Mutating an antibody against acetyl-CoA synthetase

The target is acetyl-CoA synthetase, or possibly one domain of it: MTAIKKAYPDAKIEGVSVQQMARPGVEVIIGMSKDAQFGPVIMFGLGGILVEILKDVSFRIVPLEKRDAREMIKEIKGYPVLEGYRGQEAVDIKNLEELILKVSAFVERHPEIDELDLNPVFAYSDGATAVDARVILGEE

The starting antibody Fv, numbered sequentially along each of VH and VL, is: VH: QVQLVQSGAEVKKPGASVKVSCKASGYTFTDRAIHWVRQAPGQGLEYMGWIYPKNGASNYAQKFQGRVTMTRDTSISTVYMEVRRLRSDDTAVYYCATGRFYLDVWGQGTLVTVSS VL: DIVMTQSPSSLSASVGDRVTITCRASQNIGSSLHWYQHEPGKAPKLLIYAARFVKGGVTSRFSGSGSGTDFTLTISTLQPEDFATYYCLQLYSLPYTFGGGTKVDIK

Structure prediction before any mutation:
């Protein structure tokens, strides 16, 4: 339980959690699930209908290198949204890459984690904030 | 524990309607779409469509357009799938399914038998 | 609609056999191909996601490969509990479509 709550320090929370009062940004989802052969697999996509209905997601085996994080972000069909869609500022892709790499390192250090779900993560031109995180522990 | 629990088996006559429920638990109900899949006896799995409980939007595969309606009740974390003007070839087990990145959580299935 | 063509439609095998099932998409779907096991009276069970990743809790006897249009599910050493029907599912574009299924029977 304590280790689960410490998993949230990699995320920034902006405002009162009851309404999830984060400033507007591009919603992304970062997840992890274990593969029976390959161990942890990181998952990435845009939030809302793009992931929930259209399943526009990309996957990479932990540990991720910088190239893996960059490529998985660009691989999704929705990538143009991150570049500034309909007058929105472009997301700081480099910062998002760094967040994905931090998640990769974190789950590598914590083999007791079976599943991780950062949703939503709001991505901005100057950073990213995870508003909600869910962690499921397994047995070692 | 994410779980989907469906209503029980139904027997209907041709021309009637059936409404199958799917109650979700273990996650925030409005966060995920619910997809519907059926399997007629001796047949493969067939995708029917989806509902997004956050706003109630739905979409149906062309075969089911006009006969299928999906609704939700957010107060009890339940979606409904209704098939109208039932025909004998609508006899099938109907499944609801969900998942963030893929469809990994399935209801137990609801057998709907259409016979005269 | 994307047509998923599964082969074979059925096969007979003995415990211990290596089983290979193929799925072909009518267009490039990248790695958006998922494999399910379905036993009569039970819900479908996800085995492989994104062509090659084994879902947590699934035995390592199952493996998947392929990308684009051609995909393979392999059961390395068939066990009594593996006698079921297997389906591929594309999640690349709506409407989602399943392959026709492959029934694996005891020889």
């Amino acid at each position: 339980m304590t280790a689960i709550k410490k998993a949230y320090p990699d995320a920034k929370i902006e405002g009162v959690s009851v309404q999830q009062m984060a400033r507007p940004g591009v919603e992304v989802i970062i997840g992890m699930s274990k593969d029976a052969q390959f161990g942890p697999v990181i998952m990435f996509g845009l939030g809302g209908i793009l992931v929930e209905i259209l399943k526009d997601v990309s996957f990479r085996i932990v540990p991720l290198e910088k190239r893996d994080a960059r490529e998985m972000i660009k691989e999704i069909k929705g990538y143009p949204v991150l570049e500034g869609y309909r007058g929105q500022e472009a997301v700081d892709i480099k910062n998002l890459e760094e967040l994905i790499l931090k998640v990769s390192a974190f789950v590598e250090r914590h083999p007791e984690i079976d599943e991780l779900d950062l949703n939503p993560v709001f991505a901005y031109s100057d950073g990213a904030t995870a508003v909600d995180a869910r962690v499921i522990l397994g047995e070692e | 524990q994410v779980q989907l629990v469906q209503s029980g088996a139904e027997v209907k006559k041709p021309g009637a309607s059936v409404k199958v429920s799917c109650k979700a638990s273990g996650y925030t109900f409005t966060d995920r779409a619910i997809h519907w899949v059926r399997q007629a006896p001796g047949q493969g799995l067939e995708y029917m469509g989806w509902i997004y409980p956050k706003n109630g939007a739905s979409n149906y595969a062309q075969k089911f357009q006009g006969r299928v309606t999906m609704t939700r009740d957010t107060s009890i974390s339940t979606v409904y799938m209704e098939v109208r003007r039932l025909r004998s070839d609508d006899t099938a087990v109907y499944y609801c399914a969900t998942g963030r990145f893929y469809l990994d959580v399935w209801g137990q299935g609801t057998l709907v038998t259409v016979s005269s | 609609d994307i047509v998923m063509t599964q082969s074979p439609s059925s096969l007979s095998a003995s415990v211990g056999d290596r089983v290979t099932i193929t799925c072909r998409a009518s267009q490039n779907i990248g790695s958006s191909l998922h494999w399910y096991q379905h036993e009569p009276g039970k819900a479908p069970k996800l085995l492989i996601y994104a062509a090659r990743f084994v879902k947590g809790g699934v035995t390592s006897r199952f493996s998947g490969s392929g990308s684009g249009t051609d995909f393979t599910l392999t059961i390395s050493t068939l066990q009594p509990e593996d006698f079921a029907t297997y389906y591929c599912l594309q999640l690349y574009s709506l409407p989602y479509t399943f392959g026709g299924g492959t029934k694996v029977d005891i020889k």

All the structures and effects on binding described here come from computer prediction, not from laboratory experiments.

Problem: In CDR-H3, VH Phe101 lies against the target's Ile29, Gly31, Met43, Val51, Val57 and Phe59. In CDR-L3, VL Tyr96 hydrogen-bonds to the target backbone at Ile53 and Leu54. What do VH Phe101→Leu and VL Tyr96→Phe do together?

Solution: The modelled interface deteriorates, so the starting design remains the parent sequence. Leu101 reaches only Met43, Val57 and Phe59, while Phe96 trades the hydrogen bonds for packing against Leu54 and Lys55. Leucine may be too small for this hydrophobic patch, though the trial cannot separate the mutations.

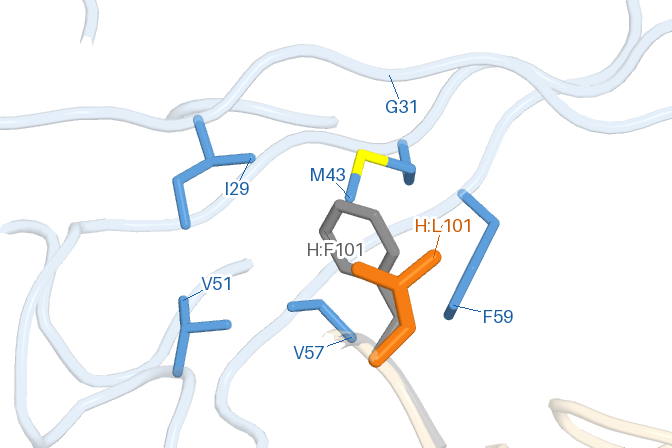
VH Phe101→Leu, with the old side chain in gray, the new one in orange and target residues including Ile29, Met43 and Phe59 in blue. Only one of the repeated predictions is pictured each time, with dashes for its possible hydrogen bonds; only those that persist from model to model count as bonds in the text.

Problem: VH Tyr102, also in CDR-H3, rests on the target's Met43 and Phe59. How does VH Tyr102→Leu fare?

Solution: Predicted affinity is essentially unchanged, and the parent sequence stays. Leu102 only grazes the target's Lys55 and Phe59, which suggests that the tyrosine's packing is not critical.

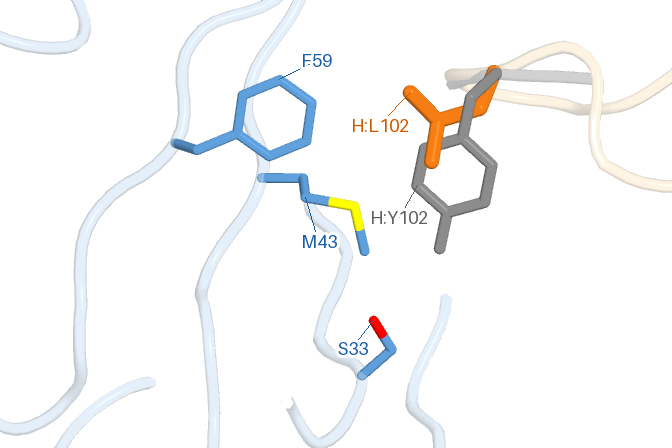
VH Tyr102→Leu beside the target's Ser33, Met43 and Phe59.

Problem: VH Asp31 in CDR-H1 makes glancing contact with the target's Glu52. Does VH Asp31→Ser matter?

Solution: The predicted effect is negligible, and the mutation is not kept. Serine is just as marginal a contact, and VH Arg32 now sits near the target's similarly charged Arg134. Any relief from removing an acid near Glu52 may be small or offset.

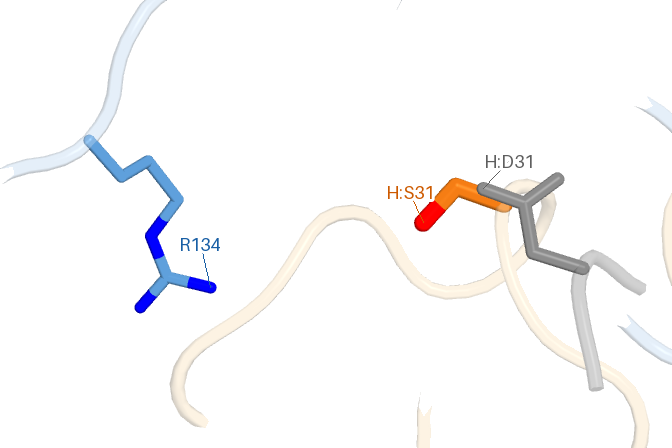
VH Asp31→Ser, shown with the target's Arg134.

Problem: VL Ser31 in CDR-L1 has no consistent contact with the target, while VL Tyr96 bonds to the backbone of its Ile53 and Leu54. What comes of VL Ser31→Asn with VL Tyr96→Phe?

Solution: The pair is predicted to improve binding and enters the parent sequence. Asn31 brushes the target's Glu75, Phe96 packs against its Leu54 and Lys55, and VH Ala33 gains contact with its Ile53. Nonpolar packing may make up for the lost hydrogen bonds, but neither mutation can claim the credit alone. Since Phe96 is acceptable here, Leu101 looks the likelier cause of the first trial's loss.

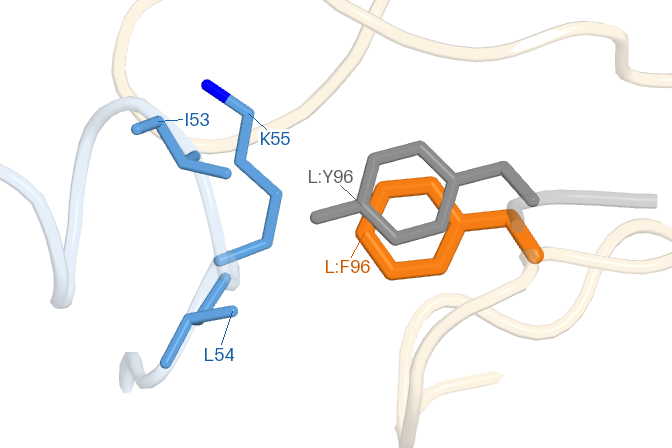
VL Tyr96→Phe beside the target's Ile53, Leu54 and Lys55.

Problem: VH Phe101 now covers the target's Ile29, Gly31, Met43, Val57 and Phe59. What is the effect of VH Phe101→Trp?

Solution: Predicted affinity rises, and Trp101 is carried forward. The indole gives up Gly31 but reaches Phe44 and keeps the rest, while neighboring VH Tyr102 loses Met43. The larger ring probably fills this hydrophobic face of the target's strands more completely.

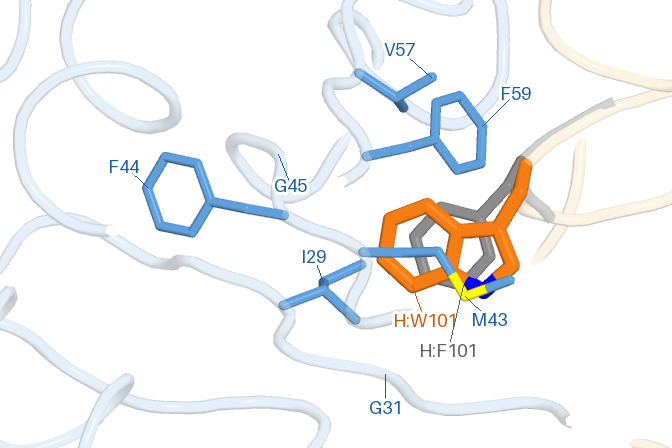
VH Phe101→Trp among target residues including Ile29, Met43, Phe44 and Phe59.

Problem: VL Leu91 in CDR-L3 leans on the target's Lys55. How does its isomer behave, in VL Leu91→Ile?

Solution: This mutation is expected to hurt and is dropped. Ile91 makes only faint contact with the target's Leu54 and Lys55, and VL Tyr49 loses Met43. Isoleucine branches closer to the backbone, which may keep it from settling against the lysine's hydrocarbon stem.

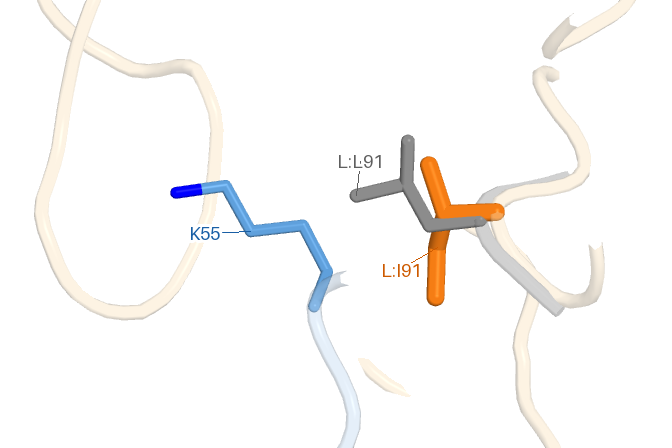
VL Leu91→Ile next to the target's Lys55.

Problem: VH Ala33 in CDR-H1 touches the target's Ile53, and VH Tyr52 in CDR-H2 lies along Ile49, Glu52 and Ile53 of the same helix. What follows from VH Ala33→Leu and VH Tyr52→Phe?

Solution: The modelled interface deteriorates sharply, and both are discarded. Leu33 packs against Glu52 and Ile53 and makes a backbone hydrogen bond with Glu52, but Phe52 retains only Ile49. Farther away, VL Phe53 and VL Leu94 lose the target's Phe38 and Leu54 respectively. Extra bulk at VH position 33 may shift the fit, though the missing hydroxyl could also matter.

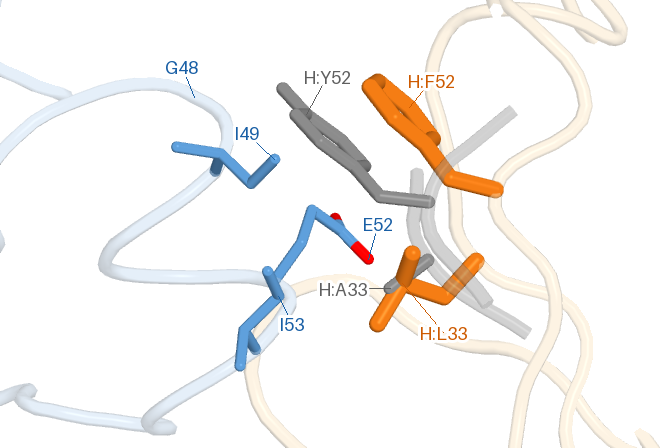
VH Ala33→Leu and VH Tyr52→Phe by the target's Ile49, Glu52 and Ile53.

Problem: VH Trp101 covers the hydrophobic patch from the target's Ile29 to Phe59, and VL Asn31 skims its Glu75. What happens with VH Trp101→Phe and VL Asn31→Asp?

Solution: Predicted affinity falls, so the parent sequence stands. Phe101 regains Gly31 but loses Phe44, and Asp31 puts a negative charge near Glu75. Undoing the tryptophan probably costs something, and repulsion may add to it.

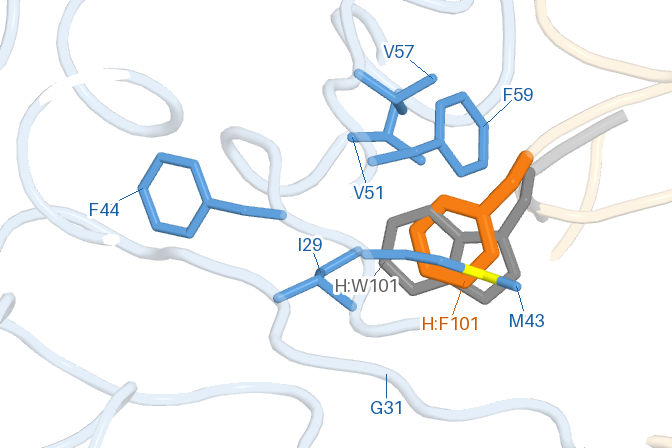
VH Trp101→Phe with target residues including Gly31, Met43, Phe44 and Phe59.

Problem: VL Gly30 in CDR-L1 has no lasting target contact, whereas VH Trp101 sits in the hydrophobic patch. How does VH Trp101→Phe do alongside VL Gly30→Asn?

Solution: This combination is predicted to impair binding and is left behind. Asn30 finds no partner either, and Phe101 picks up the target's Gly31 and Val51 while losing Phe44. The smaller ring is the likelier cause, given the earlier trial of tryptophan alone.

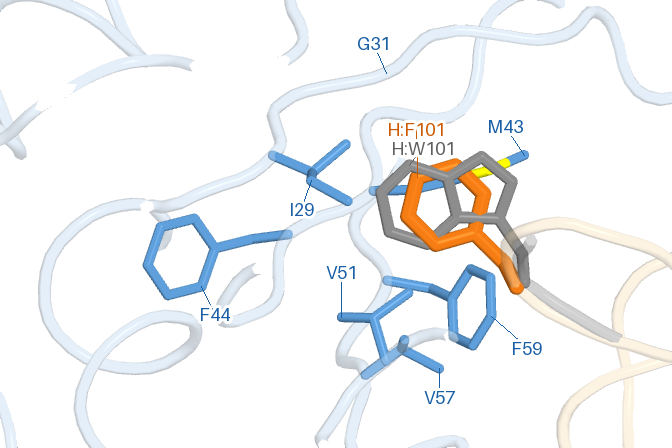
VH Trp101→Phe with target residues including Ile29, Phe44, Val51 and Val57.

Problem: VH Tyr52 contacts the target's Ile49, Glu52 and Ile53, and VL Gly56 in CDR-L2 just reaches its Lys34. What do VH Tyr52→Arg and VL Gly56→Asp bring?

Solution: The modelled interface is about as good as before, and neither mutation is adopted. Arg52 keeps both isoleucines and forms a salt bridge with Glu52, but VH Arg100 loses its own bridge to that residue. One ion pair seems simply to replace another. VL Asp56, meanwhile, lands near the target's Asp114, a like charge.

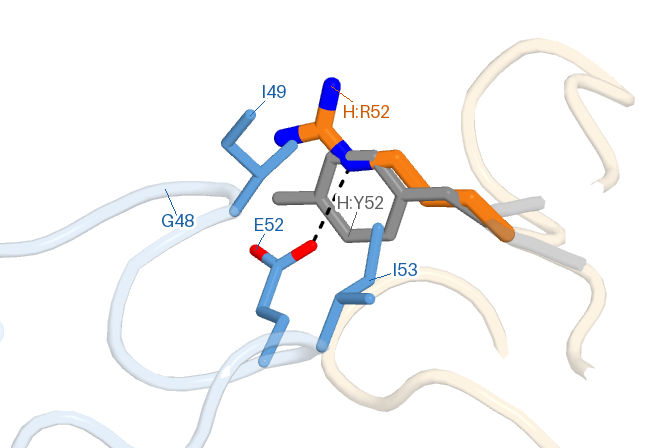
VH Tyr52→Arg beside the target's Gly48, Ile49, Glu52 and Ile53.

Problem: VL Phe53 in CDR-L2 touches the target's Asp35, Phe38, Val41, Phe59 and Ile61, while VH Tyr52 lies on the helix. What is the result of VH Tyr52→Lys with VL Phe53→Tyr?

Solution: Together they are expected to hurt, and the parent sequence is retained. Lys52 also takes the target's Glu52 away from VH Arg100 and, unlike arginine, loses Ile49. Tyr53 loses Asp35 and brings a hydroxyl to a largely nonpolar site. Either change could be responsible.

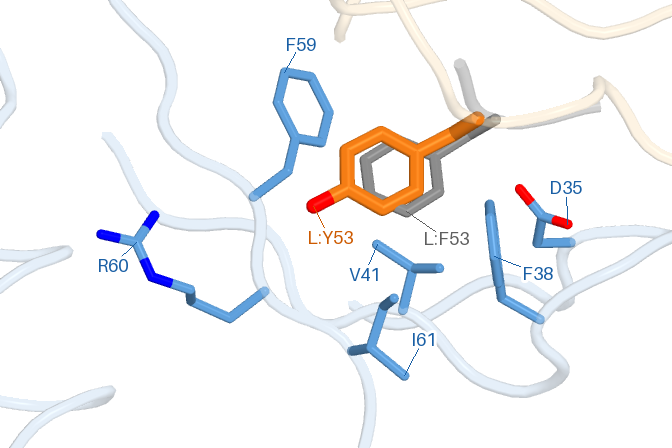
VL Phe53→Tyr among target residues including Phe38, Val41, Phe59 and Ile61.

Problem: VH His35 in CDR-H1 meets the target's Ile53, and VL Phe53 spans the site around its Phe38 and Ile61. What about VH His35→Phe with VL Phe53→Leu?

Solution: The modelled interface improves, and both mutations join the parent sequence. Phe35 packs against the target's Ile53 and Lys55, and VH Trp101 adds Val51. VL Leu53 holds Phe38, Phe59 and Ile61 but lets go of Asp35 and Val41. A nonpolar ring may suit Ile53 better than histidine does, although the two contributions are not isolated.

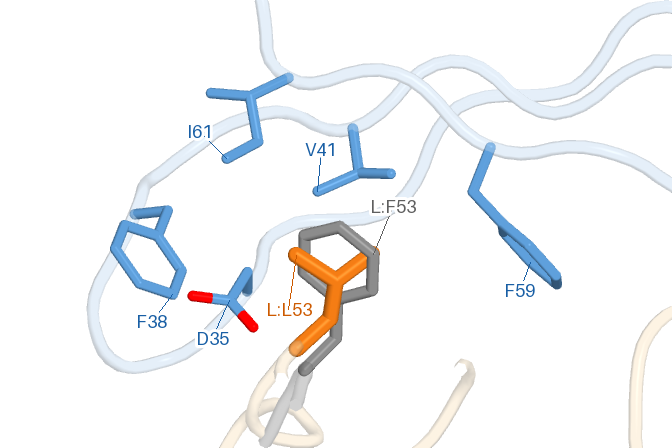
VL Phe53→Leu with the target's Asp35, Phe38, Val41, Phe59 and Ile61.

Problem: VH Gly99 in CDR-H3 makes a backbone hydrogen bond with the target's Lys55. VL Val54 in CDR-L2 makes backbone bonds with its Asp35 and Ala36 and packs against Ala36 and Gln37. How do VH Gly99→Pro and VL Val54→Gly fare?

Solution: Predicted affinity falls steeply, and neither is kept. The hydrogen bonds survive and Pro99 even packs against Lys55, but Gly54 has no side chain to lay on the target's loop. That loss, added flexibility in CDR-L2 or strain from proline in CDR-H3 could explain the drop.

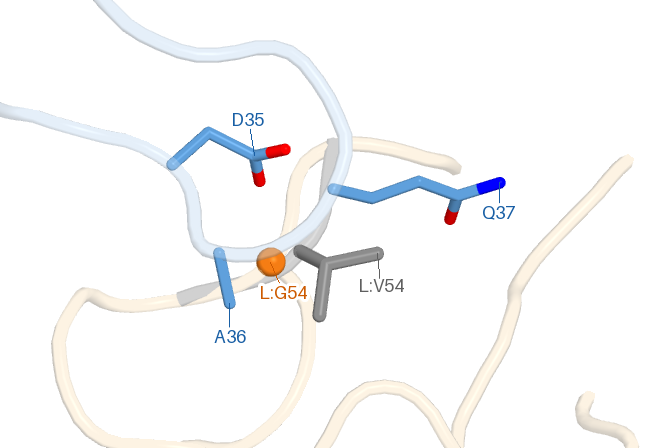
VL Val54→Gly beside the target's Asp35, Ala36 and Gln37.

Problem: VH Arg100 in CDR-H3 forms salt bridges with the target's Glu52 and Asp117, packs against Ile29 and Val51, and makes a backbone bond with Lys55. VL Ala50 in CDR-L2 touches the target's Phe59. What do VH Arg100→Glu and VL Ala50→Ile do?

Solution: They are predicted to impair binding severely and are set aside. Glu100 keeps the backbone bond but faces two acids with a negative charge of its own, the most plausible cause. Ile50 still touches Phe59, while VH Trp101 and VH Tyr102 lose it, so crowding may contribute too.

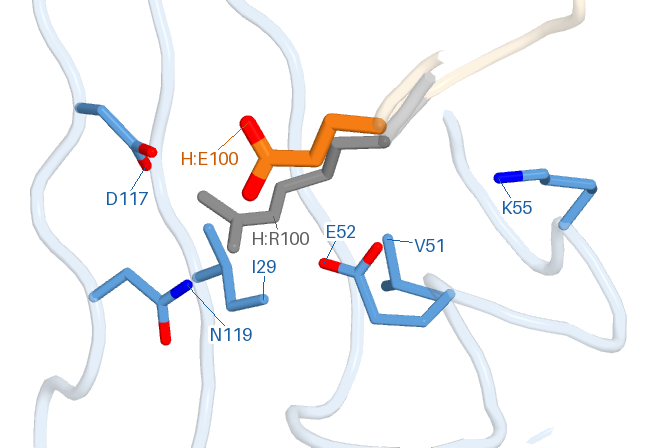
VH Arg100→Glu among target residues including Glu52, Lys55 and Asp117.

Problem: VH Trp101 occupies the hydrophobic patch, and VL Leu53 contacts the target's Phe38, Phe59 and Ile61. What if both revert, through VH Trp101→Phe and VL Leu53→Phe?

Solution: The double reversion is expected to hurt, so the parent sequence holds. VL Phe53 recovers the target's Asp35 and Val41, while VH Phe101 again trades Phe44 for Gly31. Losing tryptophan could account for the result, leaving the merit of VL Leu53 unsettled.

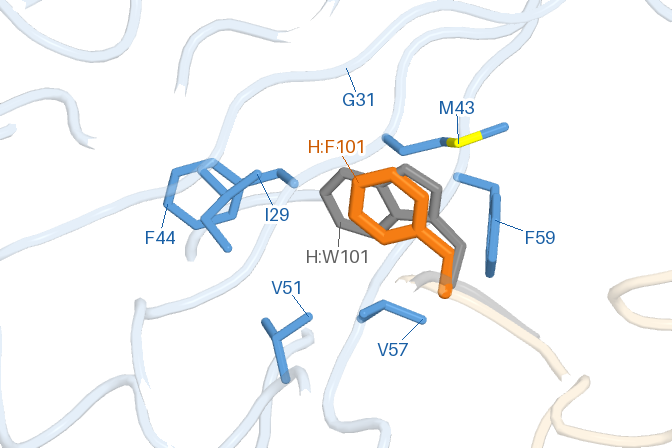
VH Trp101→Phe with target residues including Met43, Phe44, Val57 and Phe59.

Problem: VL Leu94 in CDR-L3 rests against the target's Leu54. Does VL Leu94→Ile make a difference?

Solution: Predicted affinity holds roughly steady, and leucine stays. Ile94 only brushes the target's Ile53 and Leu54, so close packing here seems to matter less than at VL position 91.

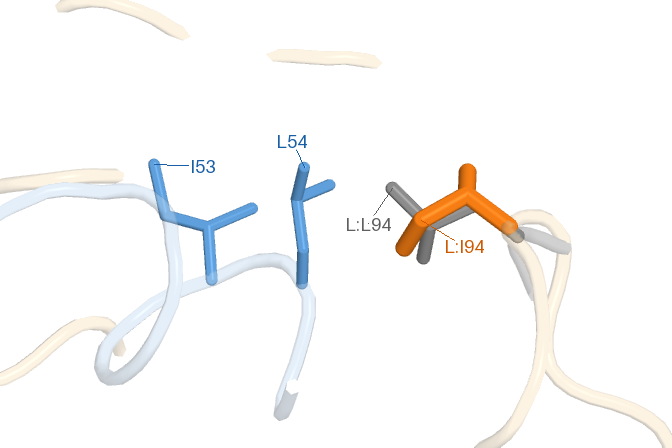
VL Leu94→Ile near the target's Ile53 and Leu54.

Problem: VH Phe35 packs against the target's Ile53 and Lys55, and VL Val54 holds its loop from Asp35 to Gln37. What comes of VH Phe35→Leu with VL Val54→Ile?

Solution: The modelled interface deteriorates, and the parent sequence is unchanged. Ile54 preserves all of valine's contacts, but Leu35 no longer reliably reaches the target. This points to the lost ring, without proving it.

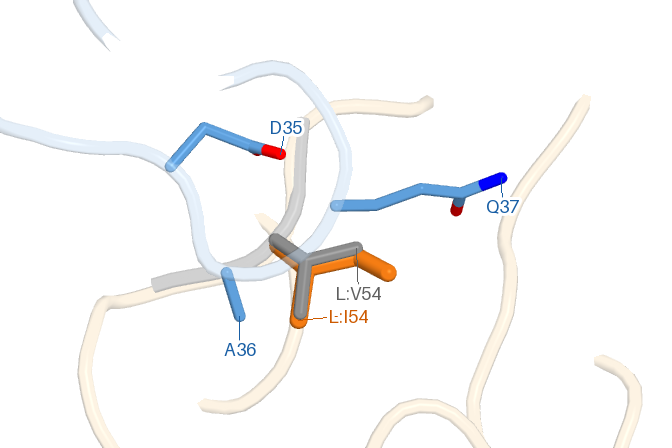
VL Val54→Ile beside the target's Asp35, Ala36 and Gln37.

The best design overall carries VH His35→Phe and Phe101→Trp, plus VL Ser31→Asn, Phe53→Leu and Tyr96→Phe. It is predicted to bind far better than the starting design, with a confidently modelled interface.

Its sequence is: VH: QVQLVQSGAEVKKPGASVKVSCKASGYTFTDRAIFWVRQAPGQGLEYMGWIYPKNGASNYAQKFQGRVTMTRDTSISTVYMEVRRLRSDDTAVYYCATGRWYLDVWGQGTLVTVSS VL: DIVMTQSPSSLSASVGDRVTITCRASQNIGNSLHWYQHEPGKAPKLLIYAARLVKGGVTSRFSGSGSGTDFTLTISTLQPEDFATYYCLQLYSLPFTFGGGTKVDIK

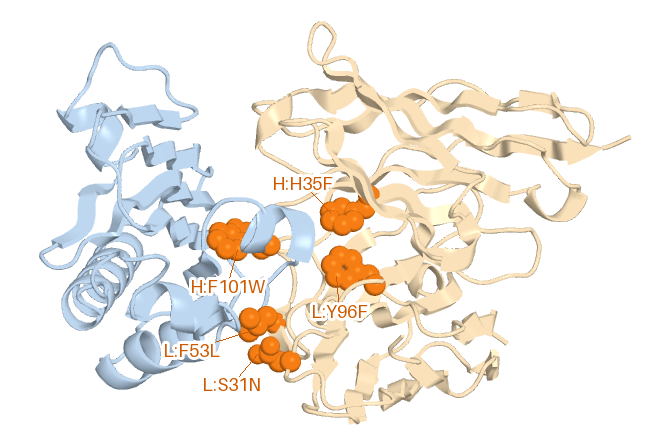
The whole final complex, with the target in pale blue, the antibody in pale orange and the side chains that differ from the start as orange spheres.

The predictions favor a large aromatic at VH position 101, preferably tryptophan, over the target's Ile29, Met43, Phe44, Val57 and Phe59. Beside it, they favor VH Arg100 paired with the target's Glu52 and Asp117. Around the target's Ile53 and Lys55, the preferred arrangement is a small VH Ala33, aromatic VH Phe35 and VH Tyr52, and VL Leu91 and VL Phe96, with VH Gly99 supplying a backbone bond. In CDR-L2, a nonpolar residue at VL position 53 suits the target's Phe38, Phe59 and Ile61, and VL Val54 combines backbone bonds with packing on the Asp35 to Gln37 loop.

The predictions argue against shrinking VH Trp101 or placing isoleucine at VL position 91. With less certainty, because these mutations came in pairs, they also disfavor acids facing the target's Glu52, Asp117 or Glu75, extra bulk at VH position 33 or VL position 50, leucine at VH position 35, proline at VH position 99 and glycine at VL position 54. VH positions 31 and 102 and VL position 94 tolerate the substitutions tried, with no predicted gain.